User: The target is the probable D-glycero-D-manno-heptose-1,7-bisphosphate 7-phosphatase from Thermoplasma acidophilum.

Target sequence: METVRIIYVRDNQTLKTVFVDRDGTINRDCPYCHELDDLQIYDDTVGILKHYQGKGYRIIIVTNQSGIGRGYFSMEEFRRFNDGVVNRLLDLGVKVSATYFCPHRPDEGCSCRKPGIGLINEALSDFRVDIGGSLVIGDRDDVDGQLARNLGLPFRIVSH

Starting minibinder: MILEFLESKDPELAQKILKAFKADLKKEKGLDYDSLEIDDQQFYFSRFLKKYYPEQYKAAQSEGGFRRRQ

The predicted pose of the binder on its target:
Amino acid sequence: METVRIIYVRDNQTLKTVFVDRDGTINRDCPYCHELDDLQIYDDTVGILKHYQGKGYRIIIVTNQSGIGRGYFSMEEFRRFNDGVVNRLLDLGVKVSATYFCPHRPDEGCSCRKPGIGLINEALSDFRVDIGGSLVIGDRDDVDGQLARNLGLPFRIVSH
Amino acid sequence: MILEFLESKDPELAQKILKAFKADLKKEKGLDYDSLEIDDQQFYFSRFLKKYYPEQYKAAQSEGGFRRRQ
């Protein structure tokens, strides 16, 4: 299975990395969010991300986007919304290096959909990550928490 | 679920909205609500709500009305 990625900022540093969920964690959820007028950023998550960034962590978004595979929105609509999230974070002082996303329906048996580790493996192929100092942040224990457990990483849950 | 959220706020309005959505779905897309899978119901209902009931849409987004039951 091919994983789709968007790289915003490249670097060659070996860094601890926050792997952060998008919908329900960074932005308020909506059914298959893909329109910029639905974009609302959670201030508490921004604060958490700024904290880790201030400690030298890279920030990478890792998100399941089954709306693409379901045909609810296009890759281009996804890209436009994701760019909106990243740009809004940048305006608030958080620099996102990349987004890795799974476009598949849950029933396709792909290897990238969280809690599978395929999206993390793609990030490790593109960035030098000090994995032992890294963590997962998300709003769902059964998805993001399980992703962290599958990687042997700490999980920080965000509740809104 | 969206419908459960709306029902918790105003059950009579929620029924009005659902009835209007079912009619719109049939008229505009030729689809029967009861034949849709849950994800399609949620997606099309949210699109209808956003277009025709923006106050209820905004309330659902702000108050966690789009979250699945835990």
């Amino acid at each position: 299975m091919e994983t789709v990625r968007i790289i915003y900022v490249r670097d060659n540093q070996t860094l601890k990395t926050v792997f952060v969920d998008r919908d329900g964690t960074i932005n308020r959820d909506c059914p298959y969010c893909h329109e910029l007028d639905d974009l609302q950023i959670y201030d508490d998550t921004v604060g958490i991300l700024k904290h880790y960034q201030g400690k030298g962590y890279r920030i990478i978004i890792v998100t399941n986007q089954s709306g693409i595979g379901r045909g609810y929105f296009s890759m281009e609509e996804f890209r436009r919304f994701n760019d909106g999230v990243v740009n809004r974070l940048l305006d608030l002082g958080v620099k996102v290096s990349a987004t890795y996303f799974c476009p598949h329906r849950p029933d396709e048996g792909c290897s990238c959909r969280k809690p599978g580790i395929g999206l993390i493996n793609e990030a490790l192929s593109d960035f030098r990550v000090d994995i032992g100092g890294s963590l997962v942040i998300g709003d769902r224990d059964d998805v993001d928490g399980q992703l962290a457990r599958n990687l042997g990483l700490p999980f920080r849950i965000v509740s809104h | 679920m969206i419908l459960e959220f709306l029902e918790s706020k105003d059950p009579e309005l929620a029924q009005k909205i659902l009835k209007a959505f079912k009619a719109d779905l049939k008229k505009e897309k030729g689809l029967d609500y009861d034949s849709l899978e849950i994800d399609d119901q949620q997606f099309y209902f949210s699109r209808f709500l956003k277009k025709y009931y923006p106050e209820q849409y905004k309330a659902a987004q702000s108050e966690g009305g789009f979250r699945r039951r835990q």

All structures and binding changes here are computed predictions, not lab measurements.

What happens when the binder has Asp39 to Met, Arg47 to Tyr and Tyr57 to Arg?

Reply: Predicted binding is greatly reduced, so the starting design remains the current lead. Originally, Asp39 and Arg47 form salt bridges with target Arg70 and Glu35 respectively, and Tyr57 hydrogen-bonds to target Asp38. The mutant cannot be placed reliably, and no single mutation can be blamed.

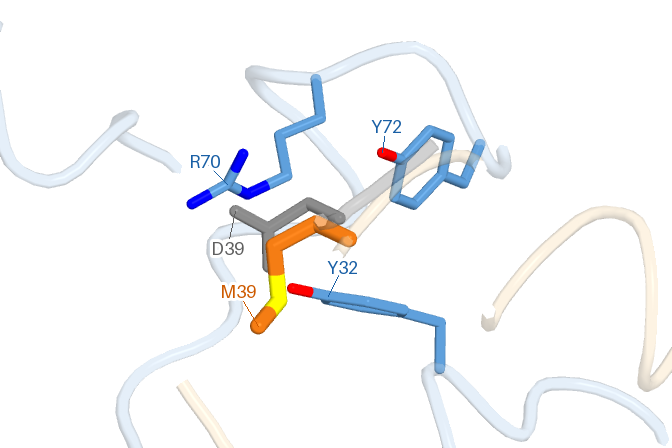
Asp39 to Met, with the old side chain gray, the new one orange, and target Tyr32, Arg70 and Tyr72 blue. Here and below, any dashes link polar atoms that lie close in one sampled model; the text counts only contacts that most of the models share.

User: What about Phe43 to Tyr, Gln61 to Arg and Arg69 to Pro?

Reply: Predicted binding is improved, and this becomes the current lead. On helix 3, Tyr43 keeps the packing against target Tyr32 and Tyr72, adding His34 and a hydrogen bond to Tyr72's backbone. On helix 4, Arg61 trades glutamine's hydrogen bond to target Gln40 for a salt bridge with Asp38 and further backbone bonds. Position 69 makes no lasting contact either way. The individual contributions are unresolved.

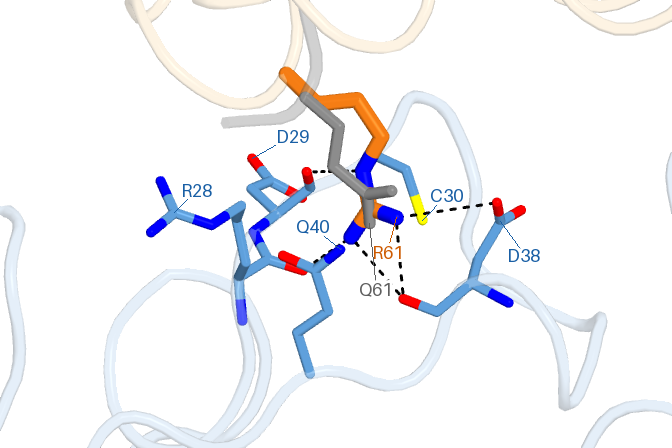
Gln61 to Arg, with target Arg28, Asp29, Cys30, Asp38 and Gln40.

User: And Glu37 to Asp?

Reply: Predicted binding is essentially unchanged, and Glu37 stays. The shorter side chain loses this loop's salt bridge with target Arg105, suggesting that the pairing contributes little.

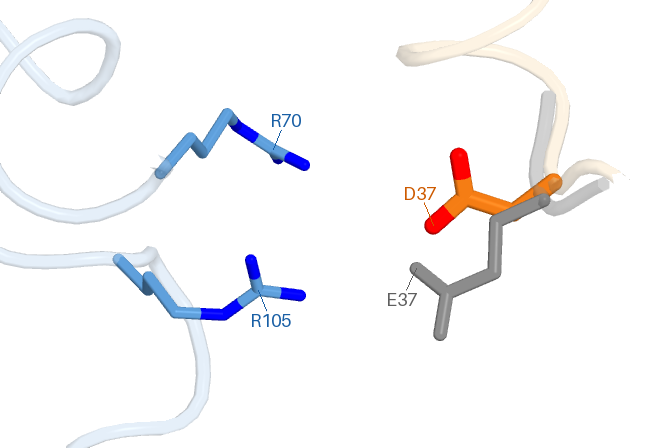
Glu37 to Asp, with target Arg70 and Arg105.

User: How do Arg47 to Gln, Arg61 to Phe and Ser62 to Ala fare?

Reply: The mutant scores below the current lead. The salt bridges from position 47 to target Glu35 and from 61 to target Asp38 disappear, although Phe61 still packs there. Ala62, like serine, only grazes target Arg28. Lost charge pairing is a plausible cause.

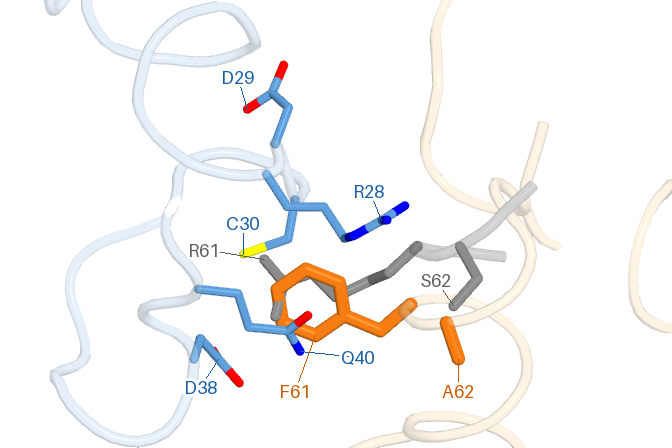
Arg61 to Phe and Ser62 to Ala, with target Arg28, Cys30 and Asp38.

User: What about Leu18 to Phe, Tyr43 to Phe and Arg61 to Met?

Reply: This scores about level with the current lead, which stays. Position 18, on helix 2, has no stable target contact. Phe43 and Met61 lose their predecessors' polar bonds but keep much of the packing, Met61 against target Cys30 and Asp38. New contacts, including binder Phe66 against target Cys30, may compensate.

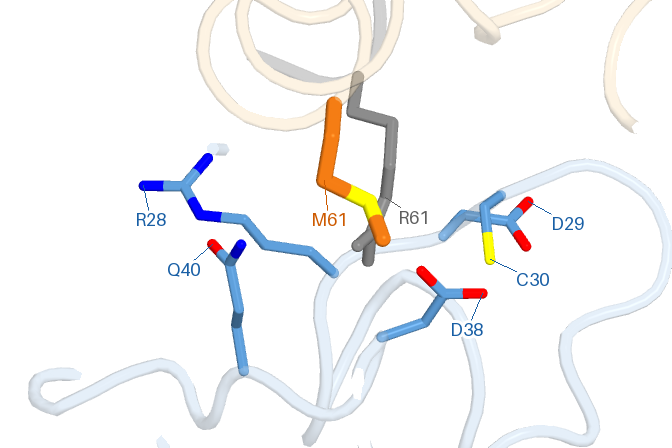
Arg61 to Met, with target Arg28, Cys30 and Asp38.

User: And Phe45 to Met?

Reply: Predicted binding is improved, so Met45 joins the current lead. Neither side chain at this helix 3 position consistently touches the target. Binder Gln70 swaps a hydrogen bond to target Asp142 for packing against Arg140, but the contacts do not clearly explain the gain.

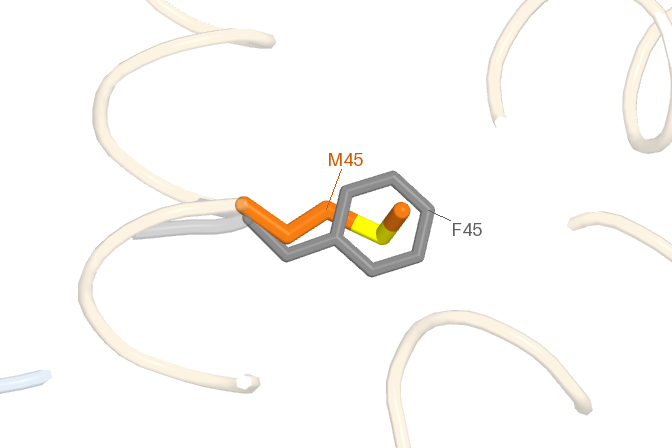
Phe45 to Met, with no target residue near enough to draw.

User: What does Tyr57 to Arg do alone?

Reply: It scores above the current lead and is carried forward. On helix 4, tyrosine's hydrogen bond and packing with target Asp38 give way to a salt bridge, which probably suits this acidic patch better. Binder Arg68 also pairs with target Asp139. The first mutant's drop thus concealed a mutation that helps here.

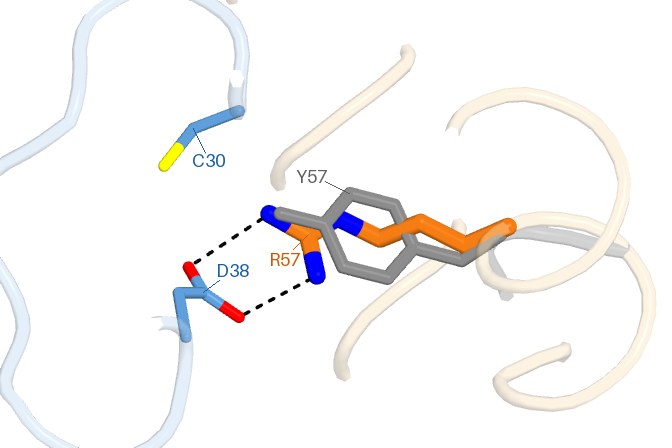
Tyr57 to Arg, with target Cys30 and Asp38.

User: And Ser62 to Glu?

Reply: Predicted binding is slightly reduced, so the current lead stands. Glu62 packs against target Arg28 and bonds to it through its backbone, where serine hardly reaches. However, binder Arg68 loses salt bridges with target Asp29 and Asp139, perhaps outweighing the local gain.

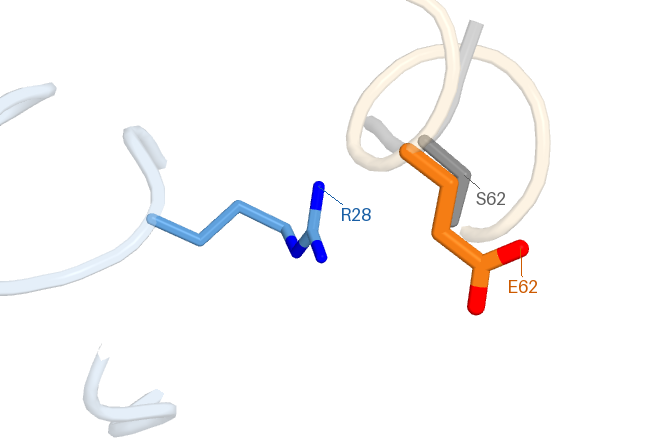
Ser62 to Glu, with target Arg28.

User: What comes of Tyr43 to Phe, Arg61 to Phe and Phe66 to Ala?

Reply: The mutant scores far below the current lead. Phe43 loses the hydrogen bond to target Tyr72, Phe61 cannot pair with target Asp38, and little Ala66 gives up the loop ring's packing against target Pro31. These losses may add up.

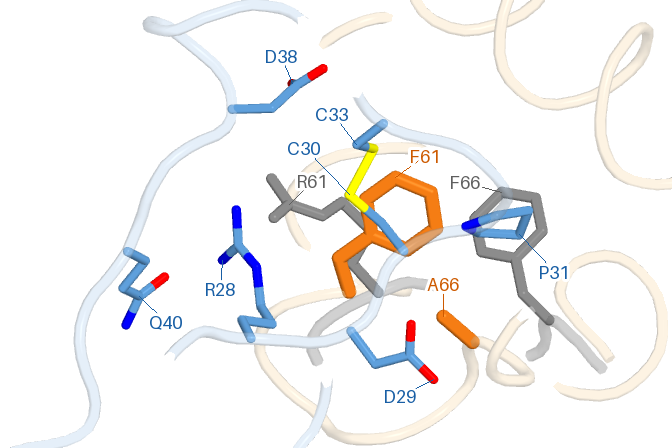
Arg61 to Phe and Phe66 to Ala, with target Arg28, Cys30, Pro31 and Asp38.

User: How about Arg47 to Gln alone?

Reply: Predicted binding is reduced, and the mutant is set aside. Neutral glutamine only brushes target His34 and Glu35, losing the salt bridge with the latter. Binder Arg68 also loses its pairing with target Asp139, so the cost may not be purely local.

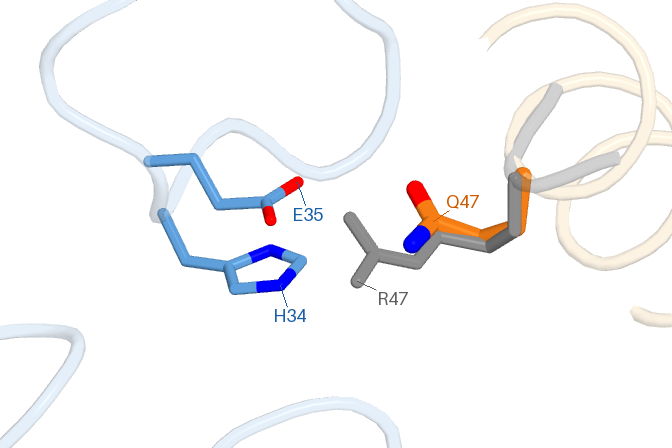
Arg47 to Gln, with target His34 and Glu35.

User: And Tyr43 to Phe, Ser62 to Arg and Pro69 to Arg?

Reply: Together they score below the current lead, in which Pro69 now rests against target Asp29, Pro31 and Tyr32. Arg69 abandons that packing, and its backbone bonds to target Ser66 and Arg113 instead of Arg140. Phe43 loses its hydrogen bond, while Arg62's backbone gains one to target Arg28. A displaced tail may contribute to the drop.

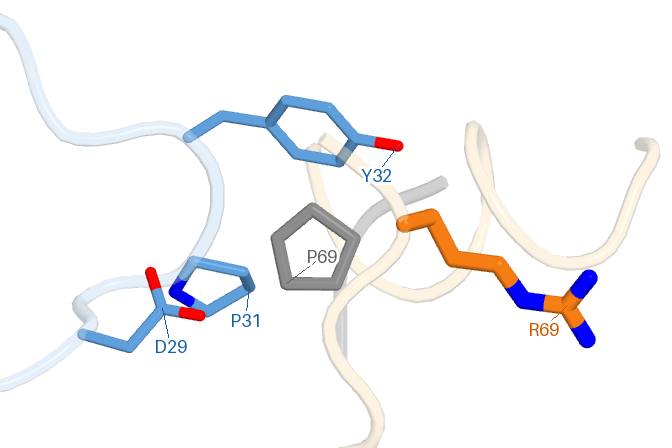
Pro69 to Arg, with target Asp29, Pro31 and Tyr32.

User: What about Lys50 to Gln, Arg61 to Asp and Phe66 to Tyr?

Reply: Predicted binding is sharply reduced, and no dependable complex emerges. In the current lead, Lys50 pairs with target Glu35, Asp37 and Asp38, Arg61 shares that Asp38, and Phe66 lies against target Pro31. Removing both positive charges and adding a negative one probably disfavors this acidic surface; Tyr66's effect is unknown.

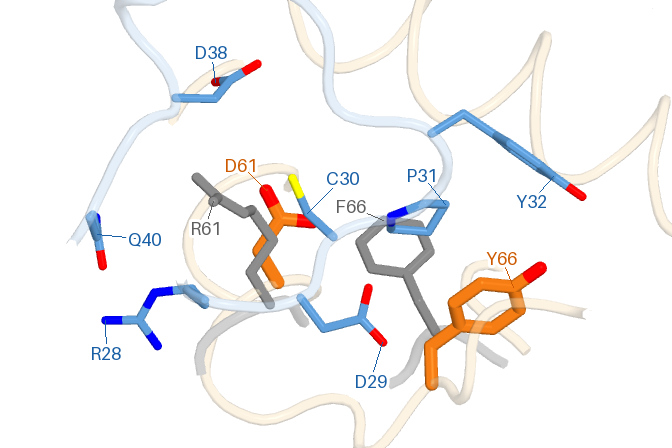
Arg61 to Asp and Phe66 to Tyr, with target Asp29, Pro31 and Asp38.

User: What happens with Arg47 to Gln, Lys58 to Gln and Ser62 to Glu?

Reply: Predicted binding is improved, and all three enter the current lead. On helix 4, Gln58 hydrogen-bonds to target Gln40, where lysine has no lasting contact, and Glu62 packs against target Arg28. Gln47 again loses the bridge to target Glu35. Since Gln47 and Glu62 each score lower alone, Gln58 or the combination likely accounts for the gain.

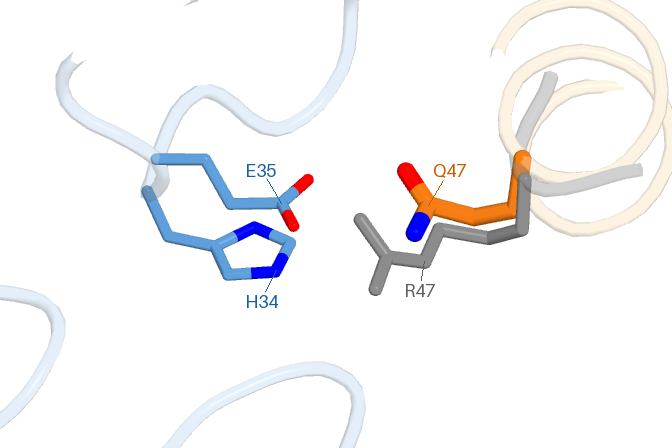
Arg47 to Gln, with target His34 and Glu35.

User: And Asp39 to Asn, Arg57 to Tyr and Arg61 to Leu?

Reply: This mutant scores far below the current lead. Asn39 keeps its hydrogen bonds but loses the salt bridge with target Arg70. Tyr57 and Leu61 both give up salt bridges with target Asp38, and Leu61 also loses the bonds to the target's backbone. The remaining neutral contacts apparently cannot compensate.

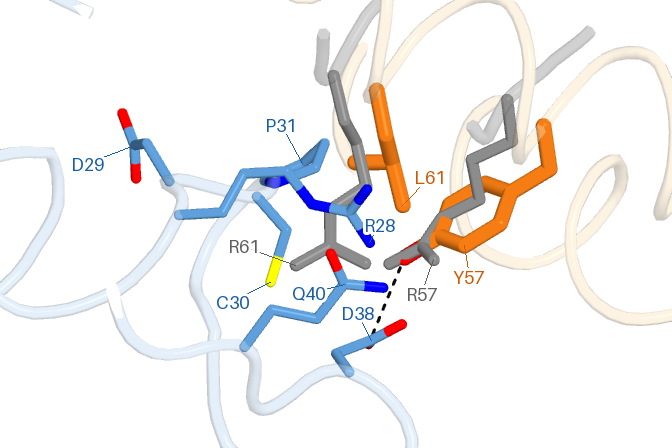
Arg61 to Leu and Arg57 to Tyr, with target Arg28, Cys30 and Asp38.

User: What does Arg61 to Phe do alone?

Reply: Predicted binding is greatly reduced, so Arg61 stays. The ring packs broadly, including against target Arg28, Cys30 and Asp38, but supplies neither the salt bridge nor the backbone hydrogen bonds. Because flexible methionine is tolerated in an earlier combination, the ring's rigid shape may matter alongside the lost charge.

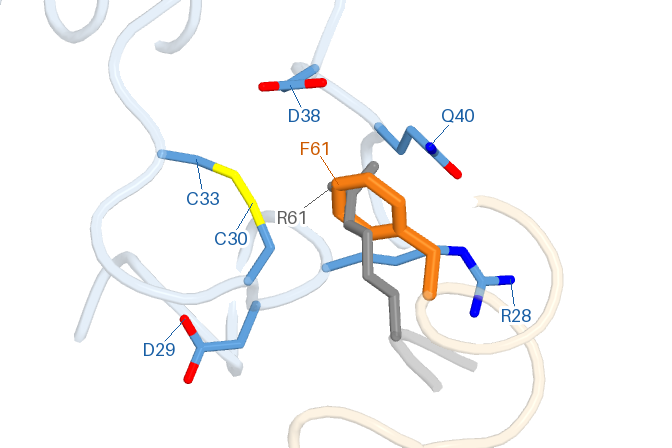
Arg61 to Phe, with target Arg28, Asp29, Cys30, Cys33, Asp38 and Gln40.

User: Which design is best overall, and what does this target want?

Reply: The best is the current lead, which scores far above the start. It carries Phe43 to Tyr, Phe45 to Met, Arg47 to Gln, Tyr57 to Arg, Lys58 to Gln, Gln61 to Arg, Ser62 to Glu and Arg69 to Pro.

Final sequence: MILEFLESKDPELAQKILKAFKADLKKEKGLDYDSLEIDDQQYYMSQFLKKYYPEQRQAAREEGGFRRPQ

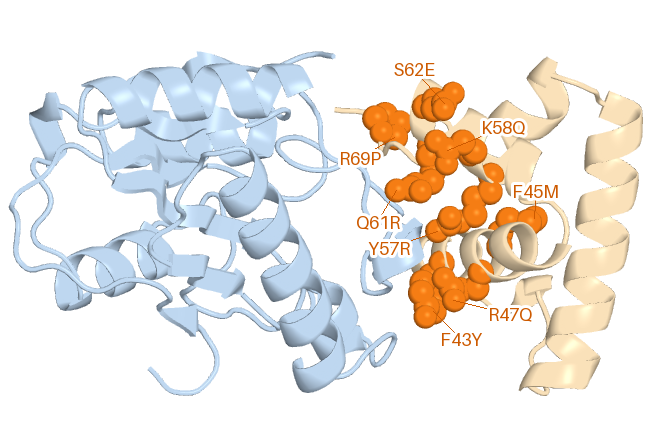
The final complex, with the target pale blue, the binder pale orange and side chains that differ from the start as orange spheres.

The predictions favor positive side chains at binder positions 50, 57 and 61, facing the acidic patch around target Asp38. Single mutations support Arg57 over tyrosine and Arg61 over phenylalanine; the case for Lys50 rests on its contacts and a combined mutant.

On helix 3, the favored design has an acid at 39 for target Arg70 and an aromatic ring at 43 for target Tyr32 and Tyr72, while Met45 helps for unclear reasons. Binder Gln58 offers a hydrogen bond to target Gln40, and Phe66 and Pro69 meet target Pro31 and Arg140 respectively, though none of these three is tested alone. Gln47 and Glu62 are favored only together with Gln58.

The predictions argue against phenylalanine at 61, probably against an acid there too, and against removing several salt bridges to the acidic patch at once.